User: The target is replication factor A related protein from Methanobacteriaceae.

Target sequence: MKPEHRMDTISKLEEGAETPVTGRVMKISSPRTFTTRKGREGKLANVIIADDTGELRAVFWTENIKLLKKFREGDVIRIKDVNIRGGFGGRKEAHLMPRSTVEVLDPLEHHHHHH

Starting minibinder sequence: EVIIYIDADKPYDNLTEEEYLEIIRKNTIGTFISNDGYSYKFKIDGEHIIFERYYNNGEEDEDEDDEPSPLQRQLIYMLQYLMDKLQ

Here is the predicted structure of the unmutated complex.
Amino acid sequence: MKPEHRMDTISKLEEGAETPVTGRVMKISSPRTFTTRKGREGKLANVIIADDTGELRAVFWTENIKLLKKFREGDVIRIKDVNIRGGFGGRKEAHLMPRSTVEVLDPLEHHHHHH
Amino acid sequence: EVIIYIDADKPYDNLTEEEYLEIIRKNTIGTFISNDGYSYKFKIDGEHIIFERYYNNGEEDEDEDDEPSPLQRQLIYMLQYLMDKLQ
């Protein structure tokens, strides 16, 4: 399959959308734990991804933490099924859902230096 | 401890990021009072966040789901973001 217009650029993401996002991993924050409802524990981690149009904070929740082992800083990843939400200063955030997946792309291997 | 009044639709708009950073730097215990009828009490214990929902009258919400609601997620995320900025 040849995707055309497959990647939404970070600058074009709209609040309320459920969409894939793609970018290079700039930073992976260590997970923090939280407790709700009398001892129910969860986890939260942030990953900053970037493309040519901007940066996006991707929020990994409890069910997504295992996905952090699939990539490292510098990898280009595609995260499927994120929910775009607003934040401080009007910045957008991508919140992963339980069904979200991560694919590591191979962005630097052959072709990025032609330009 | 601190009390912060929020709009459930935009909890990040009532104060600036800098004002939130100063509050969290000085307070490890606080309450978000929301216009949706709930209060959200937090306690920051090292790297860990304790976060519970109550009715605005102070009673525990016995019907609270195991998974955080969208607003609870937003508030937990905001606390974690602020904690990361403070190092």
């Amino acid at each position: 399959m040849k995707p055309e217009h497959r990647m939404d650029t970070i600058s074009k993401l709209e609040e309320g959308a459920e969409t894939p996002v793609t970018g290079r991993v700039m930073k992976i924050s260590s997970p923090r734990t939280f407790t709700t409802r009398k001892g129910r524990e969860g986890k939260l981690a942030n990953v900053i991804i970037a493309d040519d149009t901007g940066e996006l904070r991707a929020v990994f929740w409890t069910e997504n933490i295992k996905l952090l082992k699939k990539f490292r800083e510098g990898d280009v990843i595609r995260i499927k099924d994120v929910n775009i939400r607003g934040g401080f200063g009007g910045r957008k955030e991508a919140h992963l859902m339980p069904r979200s997946t991560v694919e590591v792309l191979d962005p630097l291997e052959h072709h990025h230096h032609h330009h | 401890e601190v009390i912060i009044y929020i709009d459930a639709d935009k909890p990040y708009d009532n104060l600036t990021e800098e004002e939130y950073l100063e509050i969290i730097r000085k307070n490890t215990i606080g309450t978000f009072i929301s216009n949706d009828g709930y209060s959200y009490k937090f306690k920051i214990d090292g790297e860990h966040i304790i976060f519970e929902r109550y009715y605005n009258n102070g009673e525990e919400d016995e019907d609270e789901d195991d998974e955080p609601s969208p607003l609870q997620r937003q508030l937990i995320y905001m606390l974690q973001y602020l904690m990361d900025k403070l190092q």

Reply: Every structure and outcome here comes from computation, not from measurement.

User: The binder's Y20, in helix 1, rests against the target's F88. Does Y20N strengthen the binder's hold on the target?

Reply: No, predicted binding gets much weaker. N20 still reaches F88, but the binder's Y77 loses contact with the target's W61. A small, polar amide is probably a poor partner for an exposed aromatic ring.

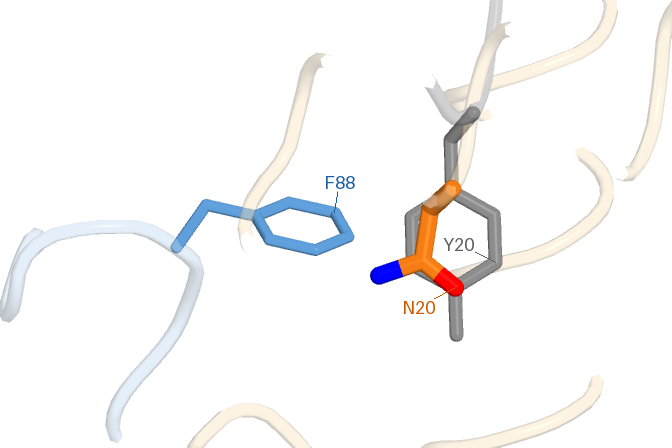
Y20N beside the target's F88, with the old side chain gray, the new one orange and target residues blue. Here and below, any dashes link polar atoms that lie close in one sampled model; the text goes by what most predictions agree on, which may be fewer bonds.

User: In helix 2, the binder's I76 sits against the target's F34 and W61. What's the verdict on I76K?

Reply: Strongly unfavourable, with far weaker predicted binding. The variant has no reliable modelled pose, so its contacts can't be described. The likely problem is a charge placed where a hydrophobic side chain fits against aromatic rings.

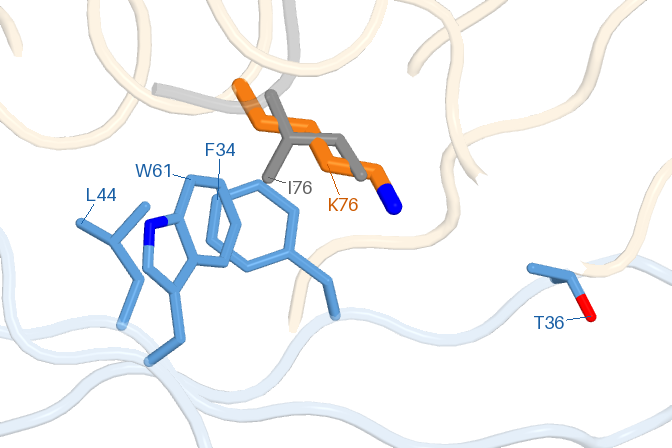
I76K with the target's F34, T36, L44 and W61.

User: The binder's M83, also in helix 2, leans on the target's R32. Does the M83E variant enhance binding?

Reply: No, predicted binding is essentially unaltered. E83 makes no lasting contact with the target. The binder's Y12 gains a hydrogen bond to the target's E15, while the binder's M78 leaves F88. The M83 contact seems dispensable, and an acid near an arginine doesn't guarantee a salt bridge.

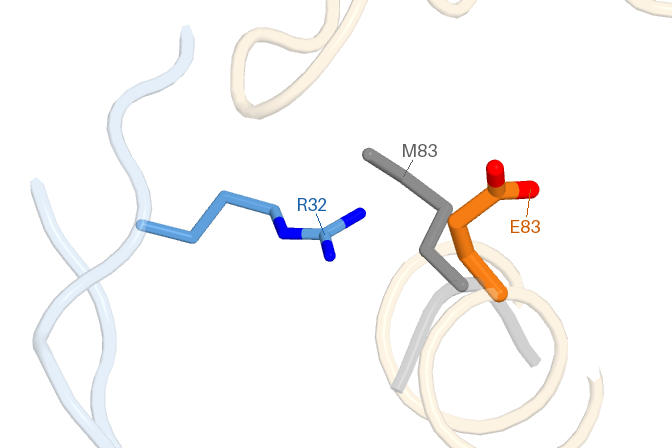
M83E near the target's R32.

User: In strand 4, the binder's I49 forms backbone hydrogen bonds with the target's T33 and T35. Is I49R worth pursuing?

Reply: Not for binding, which is predicted to stay about the same. R49 keeps the backbone bond to T35 but not T33, and lies near the target's like-charged R32. It and the binder's F51 now touch the target's F34, while the binder's H48 loses some contacts with T33 and F34. These gains and losses may cancel.

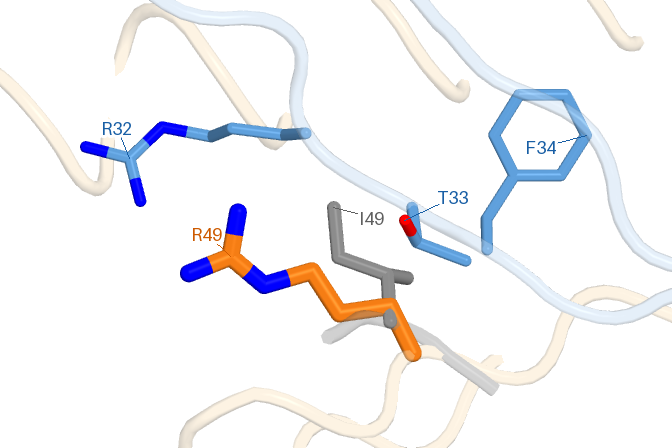
I49R with the target's R32, T33 and F34.

User: Next door, the binder's H48 hydrogen-bonds to the target's T33 and T35 and nestles against both, as well as F34. How would you describe the impact of H48M?

Reply: Negative, most likely: predicted binding drops. M48 only touches T33. Methionine can't reproduce the hydrogen bonding of the histidine ring, which appears to suit this threonine-rich target strand.

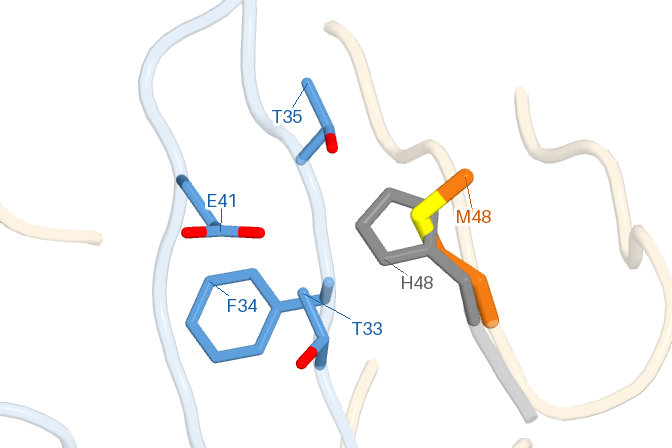
H48M with the target's T33, F34, T35 and E41.

User: The binder's R73, in helix 2, lies against the target's W61. Does R73M strengthen the interaction?

Reply: No, binding is predicted to weaken. M73 still touches W61, so contact alone seems insufficient. The positive charge may matter, since arginine can interact favourably with a tryptophan ring and the target's acidic E63 is nearby.

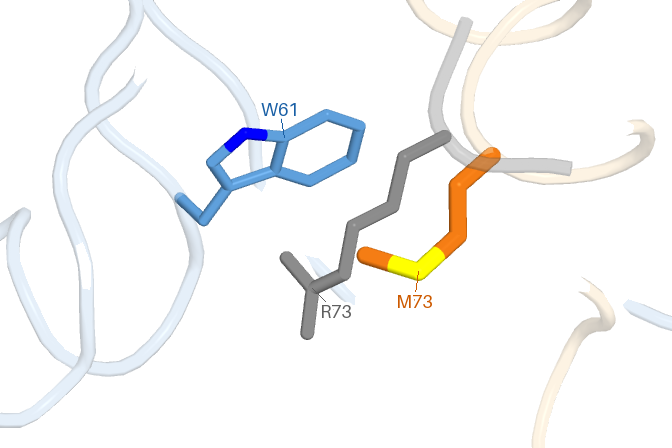
R73M beside the target's W61.

User: The binder's I50, in strand 4, only grazes the target's T35. What's the verdict on I50N?

Reply: Favourable: predicted binding improves, and I50N joins the parent sequence. N50 also just brushes T35. Elsewhere, the binder's D84 gains a hydrogen bond to the target's N46, and the binder's Y12 loses contact with the target's G86. The local contacts don't explain the gain, so it may be indirect.

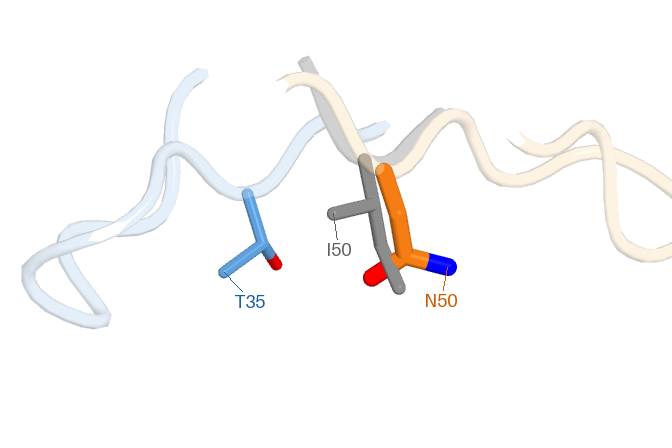
I50N near the target's T35.

User: The binder's Y55, further along strand 4, has no consistent contact with the target. Does Y55K enhance binding?

Reply: No, it reduces predicted binding. K55 doesn't engage the target either. The binder's Y12, Y54 and Q74 pick up contacts with the target's G86, R37 and R85 respectively, while the D84 bond to N46 disappears. These scattered shifts offer no clear cause.

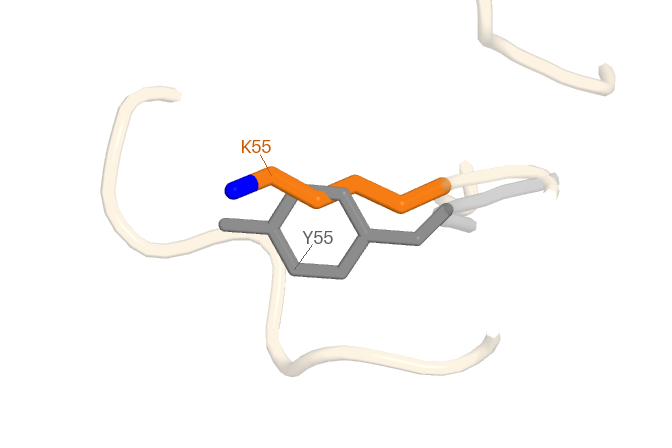
Y55K, with no target residue close enough to draw.

User: In the same strand, the binder's E52 rests against the target's R37. Is E52K worth pursuing?

Reply: No, it is predicted to bind far worse. K52 has no stable target contact. The binder's H48 loses its hydrogen bond to the target's T33 backbone, and D84 its bond to N46, though Y12 regains G86. Reversing the charge beside R37 probably creates repulsion that unsettles the neighbouring strand contacts.

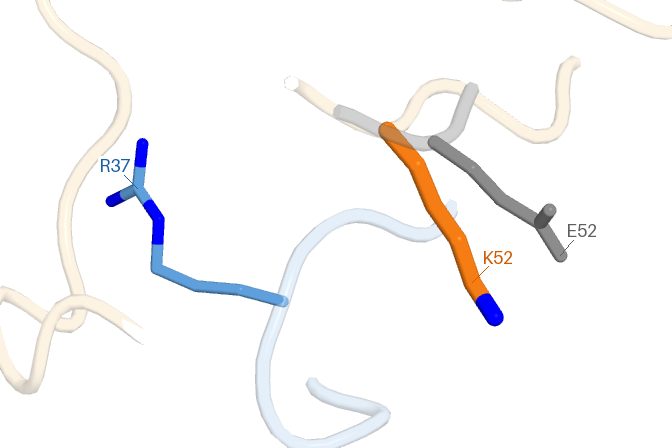
E52K near the target's R37.

User: The binder's E47, in the loop before strand 4, makes only glancing contact with the target's R32 and T33. How would you describe the impact of E47D?

Reply: Negligible, most likely, going by the prediction. D47 forms a salt bridge with R32, but the parent sequence keeps E47. The bridge may add little because both residues are acidic and the binder's D84 already pairs with that arginine.

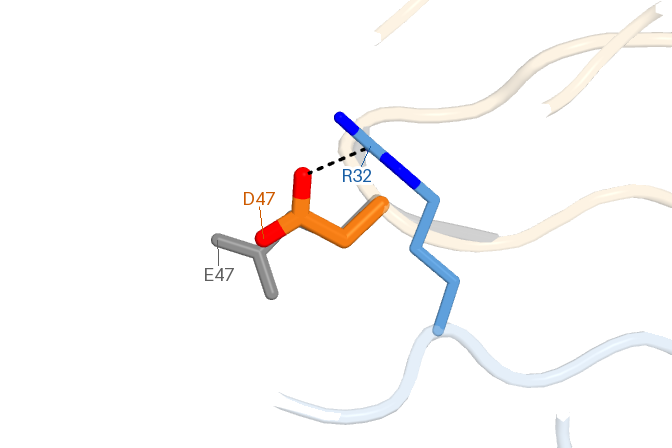
E47D beside the target's R32.

User: In helix 2, the binder's Q80 touches the target's R32 and L44 and hydrogen-bonds to its N46. Does Q80F strengthen the binder's hold?

Reply: Yes, it strengthens predicted binding, and Q80F is carried forward alongside I50N. F80 lies against the target's R32 and F34. The bonds to N46 from binder positions 80 and 84 go, as do the binder's Y81 and M83 contacts with the target's R57 and R32. An aromatic ring meeting both an arginine and a phenylalanine plausibly outweighs those losses.

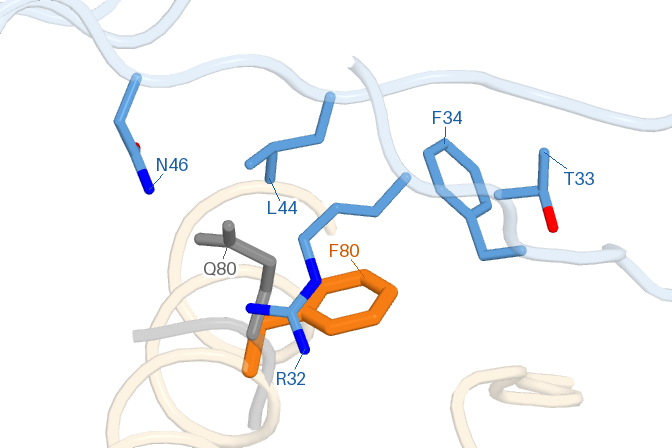
Q80F with the target's R32, T33, F34, L44 and N46.

User: In this parent sequence, the binder's I49 has a backbone hydrogen bond to the target's T35. What's the verdict on I49F?

Reply: Neutral, with predicted binding about level. F49 keeps that bond, adds one to the T33 backbone and touches the target's F34. The binder's F80 and Y81 gain contacts too, but its P68, R73 and Y77 lose theirs with the target's F34, E63 and L44 respectively. The ring seems to redistribute contacts without improving the fit.

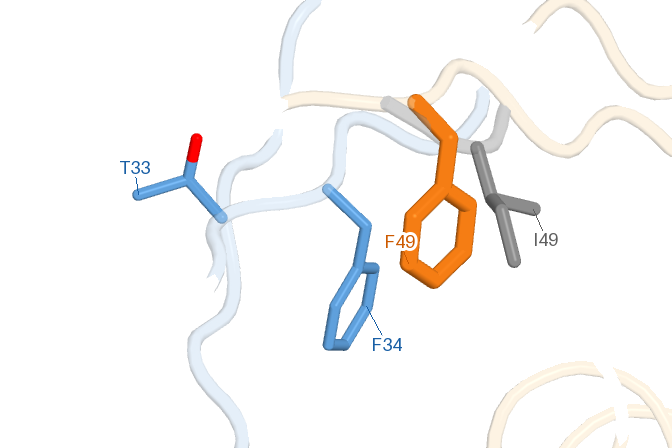
I49F with the target's T33 and F34.

User: Does I49M, at that same backbone link to the target's T35, enhance binding?

Reply: No, predicted binding is much as before, so I49 stays. M49 preserves the bond to T35. With arginine, phenylalanine and methionine all tolerated, this position probably contributes mainly through its backbone.

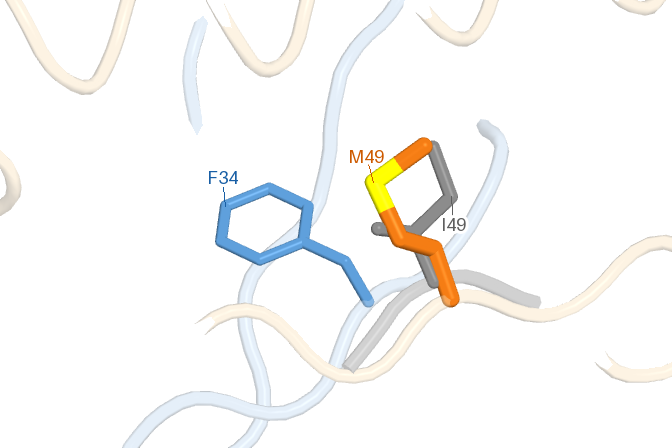
I49M near the target's F34.

User: The binder's L82, in helix 2, sits against the target's F88. Is L82F worth pursuing?

Reply: Not for binding, where little change is predicted. F82 touches F88 just as leucine does. Either hydrophobic side chain apparently serves, and the larger ring finds no additional partner.

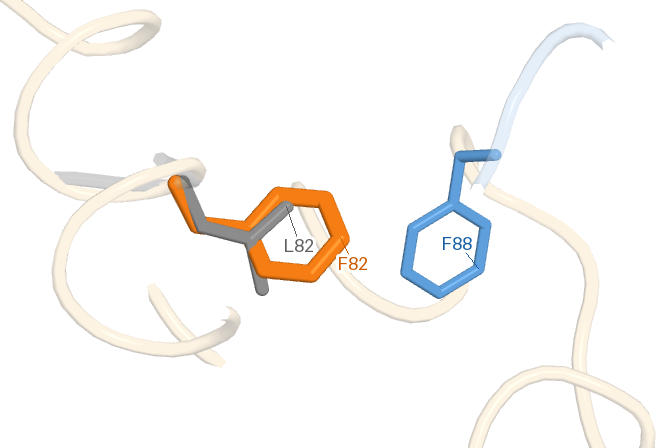
L82F beside the target's F88.

User: The binder's R73 now has a salt bridge to the target's E63 as well as its contact with W61. How would you describe the impact of R73W?

Reply: Very negative, most likely: predicted binding falls sharply. W73 touches the target's F34 and W61, but the salt bridge is gone and the binder's P68 loses contact with F34. As with methionine, a nonpolar contact doesn't seem to replace the charge, and the bulky ring may also crowd the binder's loop.

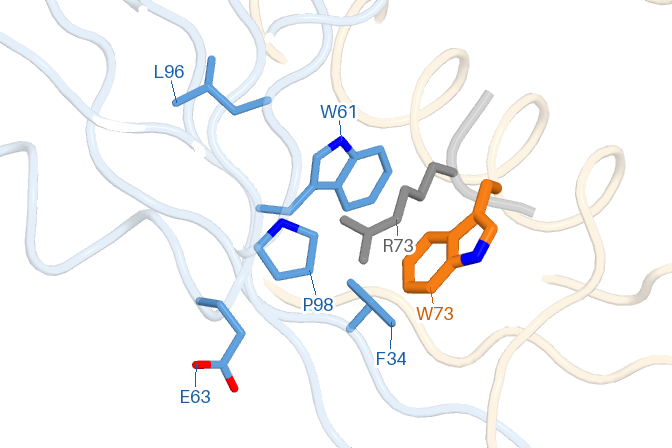
R73W with the target's F34, W61, E63, L96 and P98.

User: Back in helix 1, the binder's Y20 still rests on the target's F88. Does Y20M strengthen the interaction?

Reply: Yes, predicted binding is stronger, and Y20M enters the parent sequence. M20 keeps the F88 contact, while the binder's Y77 loses touch with the target's R57. Tyrosine, asparagine and methionine all reach F88, so the difference is probably one of fit: flexible, nonpolar methionine may settle best against the ring, and short, polar asparagine worst.

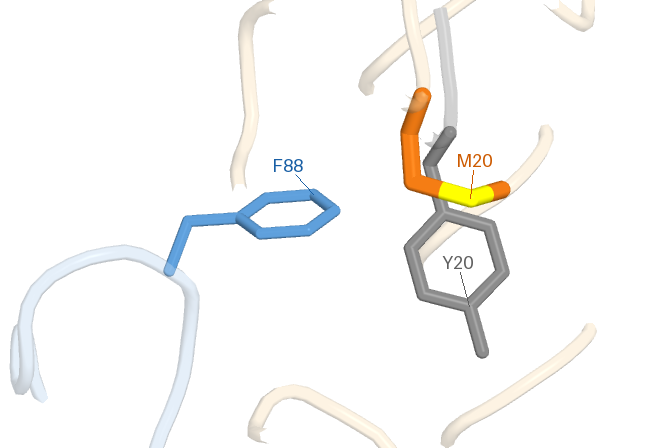
Y20M beside the target's F88.

User: The binder's Y55 remains without a regular target partner. What's the verdict on Y55K in this parent sequence?

Reply: Neutral: predicted binding is roughly unchanged, and Y55 stays. K55 makes no persistent contact, though the binder's R53 gains a backbone hydrogen bond to the target's R37, which the binder's Y54 also touches. The earlier penalty doesn't recur, so the effect may depend on the surrounding sequence.

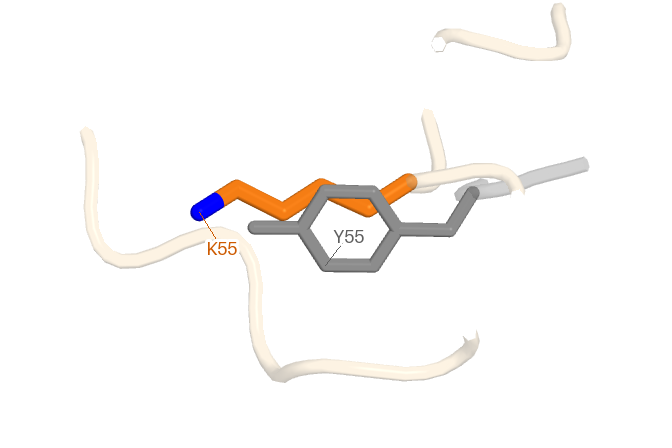
Y55K in the updated parent sequence, with no target residue near enough to draw.

User: The binder's I24, in helix 1, has no sustained contact with the target. Does I24L enhance binding?

Reply: No, predicted binding hardly moves, and I24 is kept. L24 also makes no lasting contact. The binder's Y12 gains contact with the target's E93, and its Y77 hydrogen-bonds to the target's R57, to no evident benefit. A swap between similar hydrophobic residues here probably disturbs little.

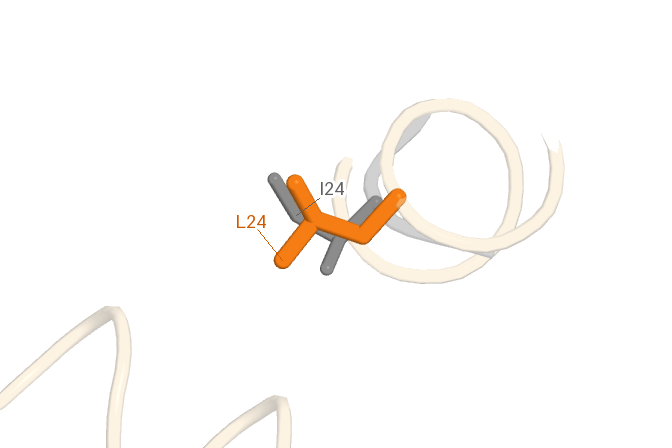
I24L, with no target residue close enough to draw.

User: Which design is best overall, and what does this target want from a binder?

Reply: The best carries Y20M, I50N and Q80F. It is predicted to bind far better than the starting design, with a confidently modelled interface.

Final sequence: EVIIYIDADKPYDNLTEEEMLEIIRKNTIGTFISNDGYSYKFKIDGEHINFERYYNNGEEDEDEDDEPSPLQRQLIYMLFYLMDKLQ

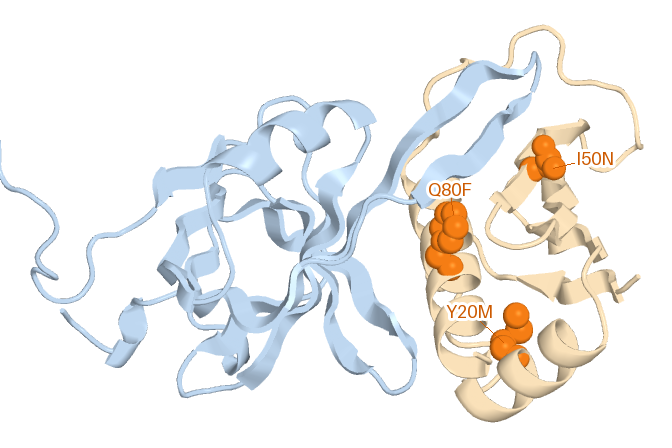
The final complex, with the target pale blue, the binder pale orange and the side chains that differ from the start as orange spheres.

The predictions favour nonpolar side chains against the target's aromatic residues. Around the target's F88, that means methionine at binder position 20 and leucine or phenylalanine at 82. Near the target's F34, it means isoleucine at 76, which also meets W61, and phenylalanine at 80, which also meets R32. The binder's Y12, Y77, M78 and Y81 extend the modelled interface, though no variant tests them.

Along the target's T33 to T35, the predictions favour a hydrogen-bonding histidine at binder position 48, beside backbone pairing from 49 and 51. The side chain at 49 can vary, and asparagine is preferred to isoleucine at 50 for unclear reasons. They also favour complementary charges: the binder's E52 by the target's R37, and the binder's R73 by the target's W61 and E63.

The changes they disfavour are a small polar residue at binder position 20, lysine at 52 or 76, and nonpolar replacements for H48 or R73. Lysine at 55 is neutral at best, and the substitutions tried at 24, 47 and 83 bring no predicted gain.